A nanobody against a bacterial acyl carrier protein

The starting design was a 121-residue nanobody, modelled with its CDRs and one framework face against a largely helical surface of a bacterial acyl carrier protein.

Target: MDRNGLRRELLELLYQDTGQRYEHLEDCVTLREGLGLDSVDLVSLVMQIESRYQIRLDSKELQSVEKVGDLLDLLERKVVASPAARAA

Starting nanobody: QVQLVESGGRLVQTGGSLRLSCAASGDTLSIYILGWFRQAPGKEREFVAAIQSSSDSIYYADSVAGRFTISRDNAKNTVALQMNSLKPEDTAIYYCAAKRRSPGGKGSTYWGQGTQVTVSS

Predicted structure:
């Protein structure tokens, strides 16, 4: 799965979580201000990501995640490096 | 139409333990996340712990991992936070939060009124 595939799945998770459709998630868009996510939305998104990809996202790793691009960078490291994600 | 009621906040000494409880009532069948946040004076509200109702997945903030335990009580949609090895930095108002699945709309987030935890040095 490449970065564009991860972006599309993130759009679906955001829809499941917030009920809002986003047309594009450009890397520069901030999660809180740009997407309008509150603290509970962000926790919910993280937990859904962990469940979908069978990964762990530490709070320390997440402290540096402010923009869509930051989240996608983290997911590329965690999901693409996983043997299960590469086999899919 | 979800109401959240926290209980258990009080004054404790450094190194002590405390158990908070949160009972959810009302339209609780659509709740998919229950958790705890806290707010210290002059700071933003920060995440503490959460549990996802469908998968029983649990997530902790790094600052409390290994010291706090989130669990479900005997009653459905009731969540507890066991806090051990308390530090002065844990002093805050602790809020229970729930997220309800809301079709076609902005998600419904519900907050309790908060319960004060004070850890003296």
């Amino acid at each position: 799965m490449d970065r564009n595939g991860l972006r599309r799945e993130l759009l679906e998770l955001l829809y499941q979580d917030t009920g809002q459709r986003y047309e594009h998630l450009e890397d520069c868009v901030t999660l809180r201000e740009g997407l309008g996510l509150d603290s509970v939305d962000l926790v919910s998104l993280v937990m859904q990501i962990e469940s979908r990809y069978q990964i762990r996202l530490d709070s320390k790793e997440l402290q540096s995640v402010e923009k869509v691009g930051d989240l996608l960078d983290l997911l590329e490291r965690k999901v693409v490096a996983s043997p299960a994600a590469r086999a899919a | 139409q979800v109401q959240l009621v926290e209980s258990g906040g009080r004054l404790v000494q450094t190194g002590g333990s405390l158990r908070l409880s949160c009972a959810a009532s009302g339209d609780t069948l659509s709740i998919y996340i229950l958790g705890w946040f806290r707010q210290a004076p002059g700071k933003e509200r920060e995440f503490v712990a959460a549990i996802q109702s469908s998968s029983d997945s649990i997530y902790y903030a790094d600052s409390v991992a290994g010291r706090f335990t989130i669990s479900r009580d005997n009653a459905k949609n009731t969540v507890a936070l066991q806090m051990n090895s308390l530090k002065p930095e844990d002093t805050a108002i602790y809020y229970c939060a729930a997220k309800r699945r809301s079709p076609g709309g902005k998600g419904s987030t519900y907050w309790g009124q908060g319960t004060q935890v004070t850890v003296s040095s």

Numbering is sequential along each chain, with no antibody scheme applied. All structures were predicted and all binding outcomes computed from them; nothing was measured.

In the framework, F37 and W111 lay against target V40, F47 against target V43, and D62 hydrogen-bonded to target S59. In CDR1, Y32 bonded to target D17 and I33 rested on target S44. In CDR2, A50 met target M47, while Y59 covered target V46, M47 and E50 and bonded to the L57 backbone. From CDR3, K99 and T109 also lay on target V40, with K99 forming a salt bridge to target D41. Each variant was compared with the parent sequence, meaning the best design up to that point.

1. For G105S/G107T, the prediction was no difference in binding. In CDR3, S105 only grazed target T18 and G19, as the glycine had, plus Q20. T107 made firmer contact with target T18, while binder Y32 lost its bond to the target D17 side chain. Gain and loss may have cancelled, and the parent stayed.

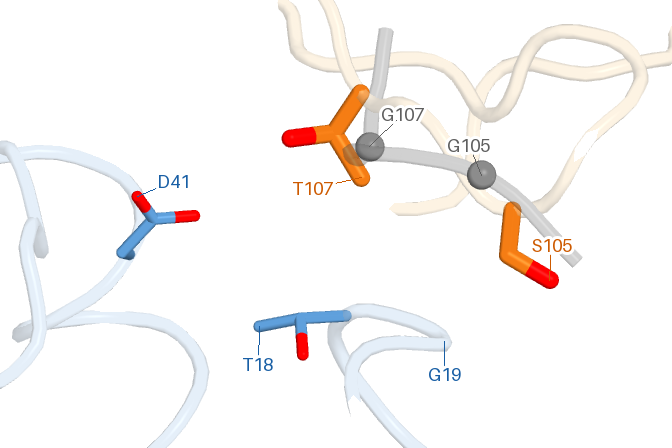
G105S/G107T beside target T18, G19 and D41, with old side chains in gray, new ones in orange and target residues in blue. Here and below, any dashes link polar atoms that lie close in one sampled model; some don't hold up in repeat predictions, and the text doesn't count them.

2. Under Q52M/K106T, predicted affinity did not move. In CDR2, M52 settled against target M47, a natural nonpolar pairing where glutamine had only brushed it. T106 in CDR3 kept just a light touch on target T18, and binder Y32 lost its bond to the target D17 backbone. Neither change was kept.

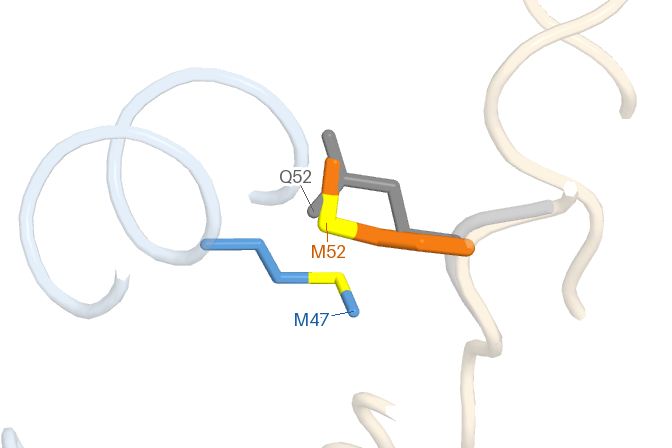
Q52M beside target M47.

3. Against the parent sequence, I58T/K106R was predicted to win on binding, and it became the new parent. The contacts hardly explained why. T58 in CDR2 just reached target M47, where isoleucine had held no steady contact, and R106 skimmed target T18 and Q20 much as lysine had.

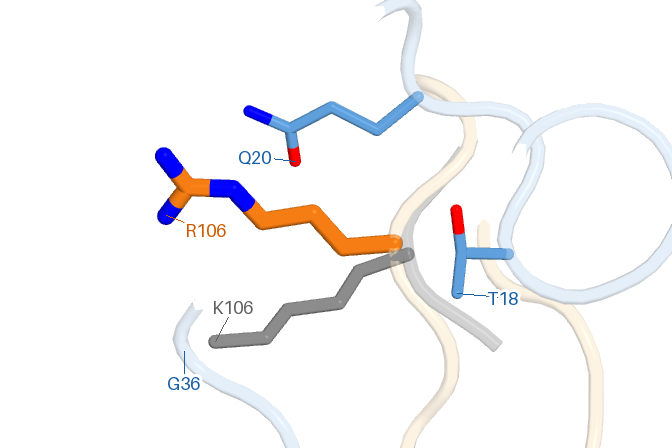
K106R with target T18, Q20 and G36.

4. Y59H/K99S came out worse in predicted binding and was dropped. H59 still covered target V46 and M47, but traded the tyrosine's packing on E50 and bond to the L57 backbone for a hydrogen bond to E50. S99, short and uncharged, lost the salt bridge to target D41 and the packing on V40. Binder Y32 picked up target D41 and S44, apparently too little to compensate.

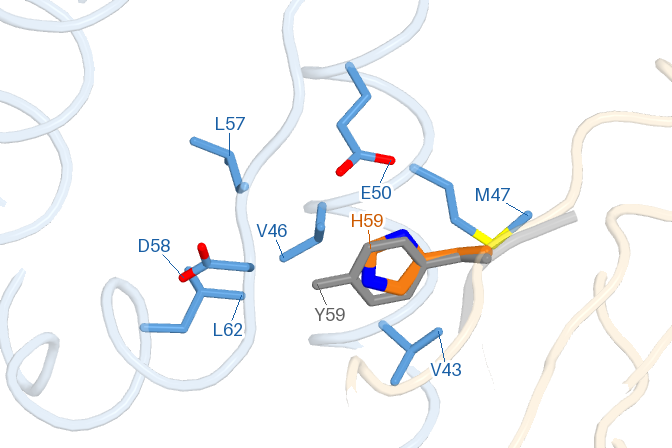
Y59H among target V46, M47, E50 and L57.

5. With I33W/R101L, computed affinity held level, so the parent stayed. W33 extended the isoleucine's contacts with target S44 and M47 to V40 and V43, and hydrogen-bonded to S44. L101 in CDR3 lay against target Q16 and Q48, where arginine had only grazed Q16. However, binder Y59 switched its bond from the target L57 backbone to E50, and binder T109 lost a bond to target D38, possibly offsetting the extra packing.

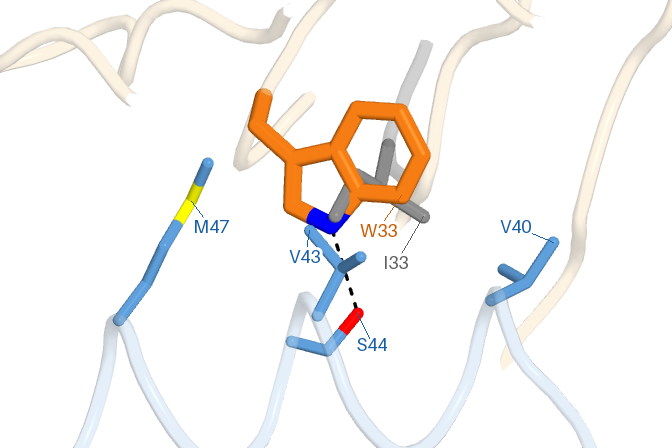
I33W over target V40, V43, S44 and M47.

6. I51M/R101T likely tied with the parent sequence on predicted binding and was not kept. M51 in CDR2 was as marginal against target M47 as isoleucine had been, and T101 gave up only a faint contact with target Q16. Neither position seemed to carry much load in this pose.

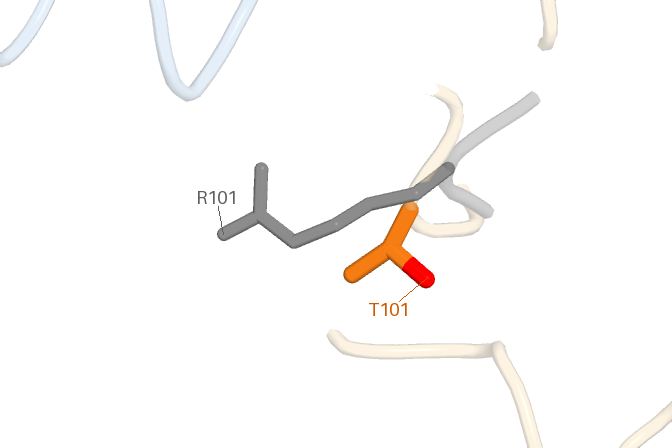
R101T, with the old binder laid onto the new pose and no target residue close enough to draw.

7. The computed call on T58M/R106K was no difference. M58 skimmed target M47 just as threonine had, and K106 lost the arginine's light contacts with target T18 and Q20. T58 and R106 stayed, although the tie suggested that neither was uniquely suited to its position.

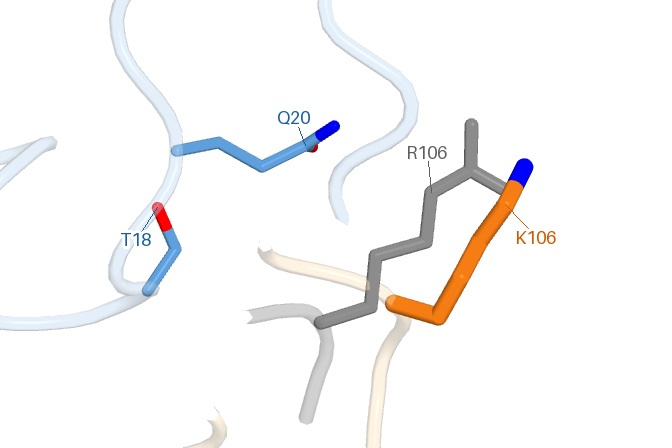
R106K near target T18 and Q20.

8. Under I33L/Q52M/G107T, predicted affinity moved upward, and all three changes entered the parent sequence. L33 kept target S44 but let go of M47, while M52 covered both, where glutamine had covered M47 alone. T107 gave CDR3 a side chain to rest on target T18. The closer fit plausibly helped, but no single change could be credited: Q52M and G107T had each appeared in a tie, with other partners and an earlier parent.

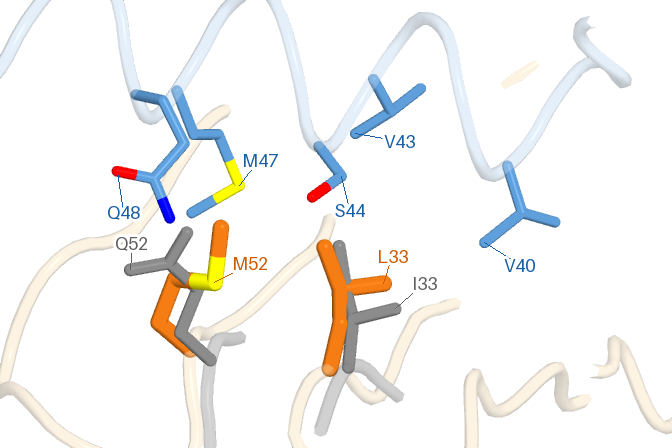
I33L/Q52M facing target V40, V43, S44, M47 and Q48.

9. Against the parent sequence, S57R/T58N/Y59N was predicted to lose by a wide margin and was discarded. R57 reached further than serine, bonding to the backbone of target E50 and I55, and N58 remained peripheral. N59 kept only target M47, giving up V46, E50 and L57, while binder D62 lost backbone bonds with target S59 and K60. The new polar contacts probably could not replace the broad cover of an aromatic ring.

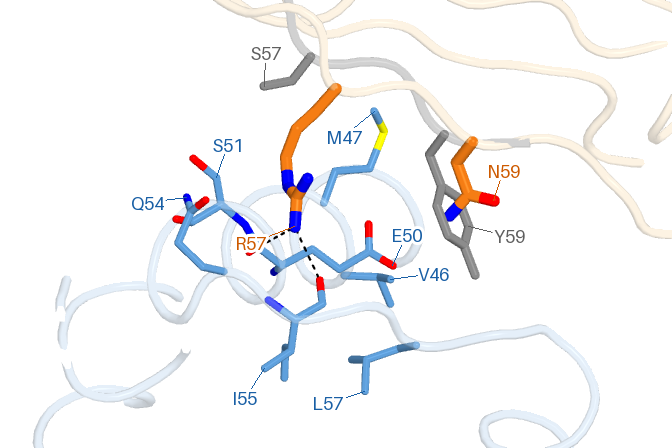
Y59N and S57R along target V46, M47, E50, S51, I55 and L57.

10. A97L/T109H was judged no different in predicted binding. In CDR3, L97 pressed on target V40, which alanine had scarcely reached, and H109 added a bond to target D41 to the threonine's contacts with D38 and V40. Elsewhere, binder L33 shifted from target S44 to M47, and binder D62 loosened its hold on target D58 and S59. Contacts seemed mostly redistributed, and the parent stayed.

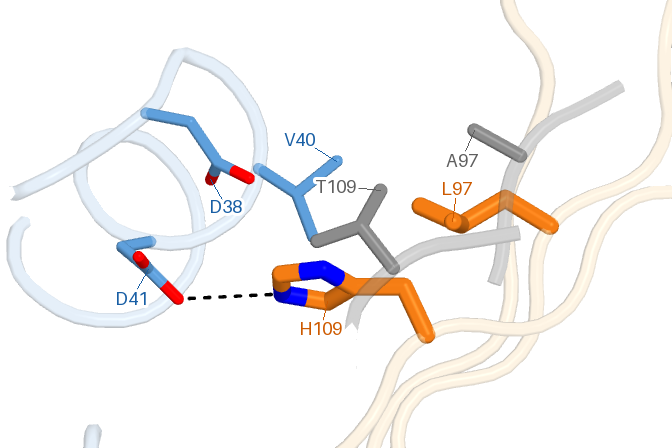
T109H and A97L around target D38, V40 and D41.

11. With K99R alone, computed affinity moved downward, so lysine was retained. Arginine preserved both the packing on target V40 and D41 and the D41 salt bridge, but binder T109 lost its bond to target D38. The bulkier guanidinium group may have disturbed its neighbours; positive charge alone did not seem to be enough here.

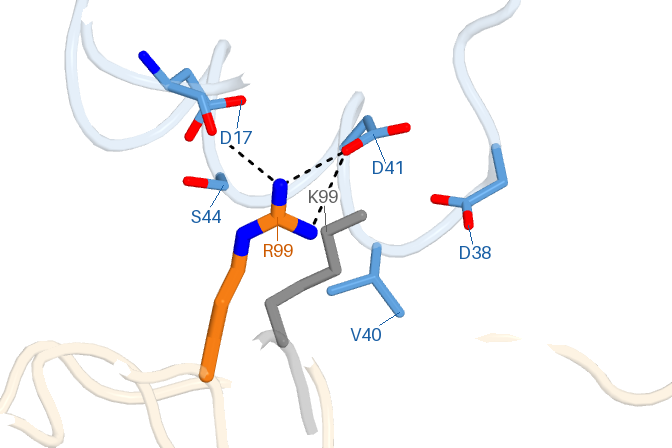
K99R among target D17, D38, V40, D41 and S44.

12. A50E/Y59V/G105I fell far behind the parent sequence in predicted binding and was dropped. The complex could not be modelled with confidence, so any explanation rested on the parent's pose. There, E50 would bring a charge near nonpolar target V43 and M47, and V59 would remove the ring covering target V46, M47, E50 and L57. I105 replaced a glycine at the rim, near target T18 and G19.

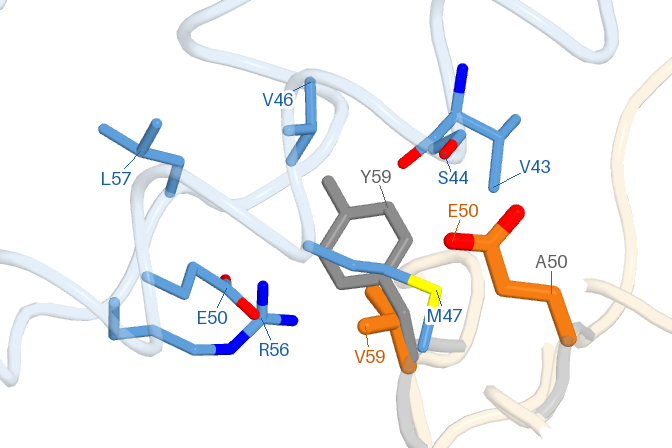
Y59V and A50E near target V43, V46, M47, E50 and L57, with the variant laid onto the earlier design's pose.

13. For L33P, the prediction was far worse binding, and leucine stayed. Proline still lay on target S44, and binder K99 and R101 even gained contacts with target D17 and Q16, but binder D62 lost contacts with target D58 and S59. Proline restricts the backbone and lacks an amide hydrogen, so it may have distorted the end of CDR1 and shifted the binder's seating.

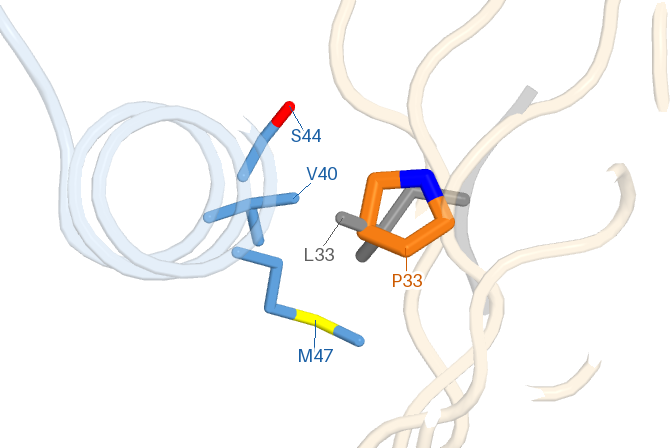
L33P beside target V40, S44 and M47.

14. Under Y59M/R101N/T107R, predicted affinity dropped steeply, and the parent stayed. M59 held target V46 and M47 but lost E50 and L57, and N101 lost the arginine's bond to the target Q16 backbone. R107 kept target T18 and added a salt bridge to D41, yet binder Y32 lost its bond to target D17 and binder D62 lost contacts with target D58 and S59. Position 59 was again a suspect, though not isolated.

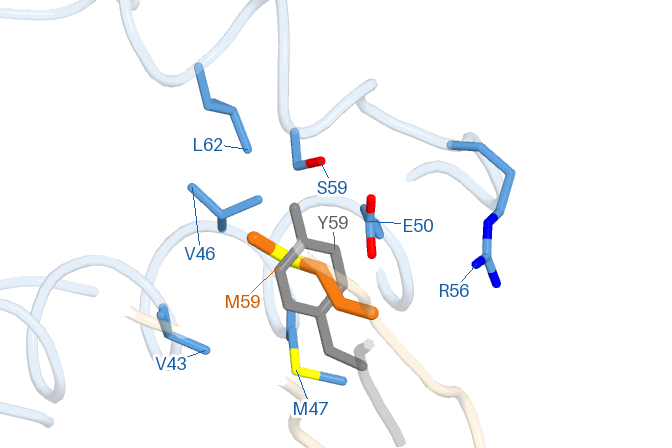
Y59M among target V43, V46, M47 and E50.

15. Y32K was predicted to beat the parent sequence on binding and was carried forward. Tyrosine had bonded to the backbone of target D17, whereas lysine bonded to that of Q16. Binder K99 now engaged target D17 through packing, a backbone bond and a salt bridge, while keeping D41. Removing the ring may have made room for K99, and added positive charge should suit this acidic patch.

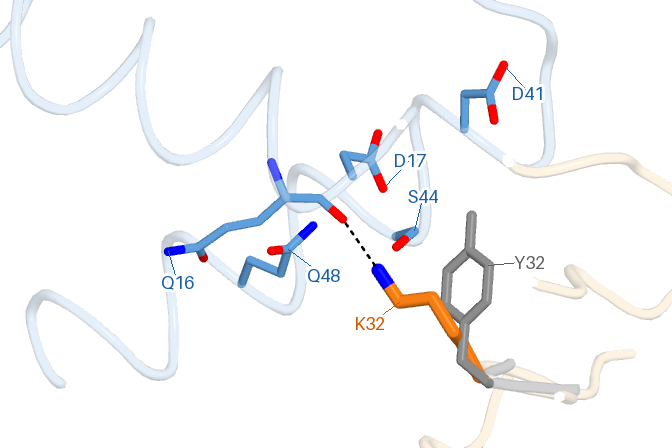
Y32K with target Q16, D17, D41, S44 and Q48.

16. The computed call on L33D/Y59F/K99R was far worse, and it was set aside. D33 replaced packing on target S44 with a hydrogen bond, bringing negative charge to an already acidic target. F59, lacking the hydroxyl, lost the bonds to the target L57 and S59 backbone and the packing on V46 and L57. R99 kept both of the lysine's salt bridges, but that change had already been unfavorable alone. Any of the three could have contributed.

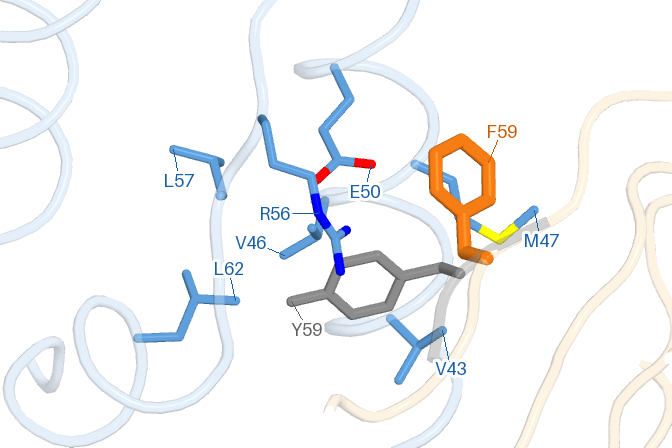
Y59F among target V46, M47, E50 and L57.

17. With L33F/A50I/Y59K, modelled affinity fell sharply, and the parent stayed. F33 rested on target S44 as leucine had, and I50 pressed on target V43 and M47, which alanine had only grazed. K59 formed a salt bridge to target E50 and kept the L57 backbone bond, but lost packing on both and the bond to S59. Binder M52 left target S44, and binder D62 lost backbone bonds with target S59 and K60. Crowding or the missing ring might have been responsible.

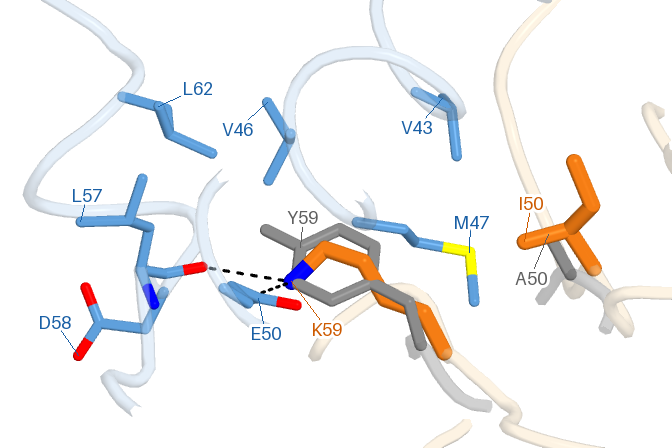
Y59K and A50I against target V43, V46, M47, E50 and L57.

The best design overall was variant 15, carrying Y32K/I33L/Q52M/I58T/K106R/G107T. Its interface was modelled with confidence, and it was predicted to bind far better than the start.

Final nanobody: QVQLVESGGRLVQTGGSLRLSCAASGDTLSIKLLGWFRQAPGKEREFVAAIMSSSDSTYYADSVAGRFTISRDNAKNTVALQMNSLKPEDTAIYYCAAKRRSPGGRTSTYWGQGTQVTVSS

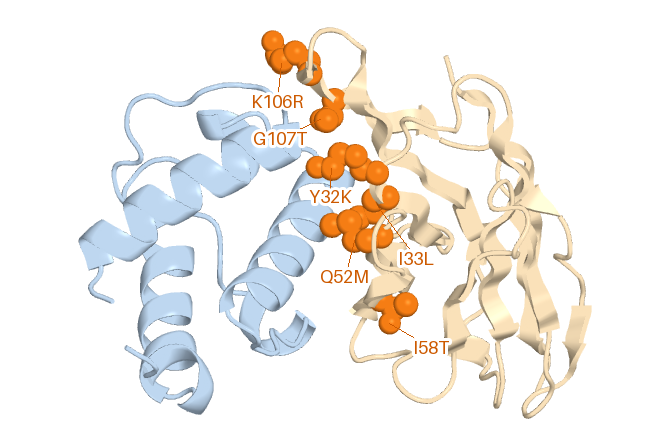
The whole final complex, with the target in pale blue, the binder in pale orange and side chains that differ from the start as orange spheres.

The predictions favored nonpolar cover along the target helix from V40 to M47, supplied by binder F37, F47, W111, L33 and M52. Beside it they favored tyrosine at binder position 59, combining a broad ring with bonds to the target backbone. Every variant replacing it did worse, although each carried other changes too. Binder D62 held the adjoining target S59 and K60, and often lost contacts in poorer variants.

Near acidic target D17 and D41, the predictions favored lysine at binder positions 32 and 99, both supported by single changes. Binder T107 and T109 provided small polar side chains against target T18 and D38, while positions 51, 58, 101, 105 and 106 appeared more tolerant. The predictions argued against proline at binder position 33 and arginine at 99, and less directly against acidic residues at 33 or 50. Extra packing or a new salt bridge generally brought no predicted gain when established contacts were lost in exchange.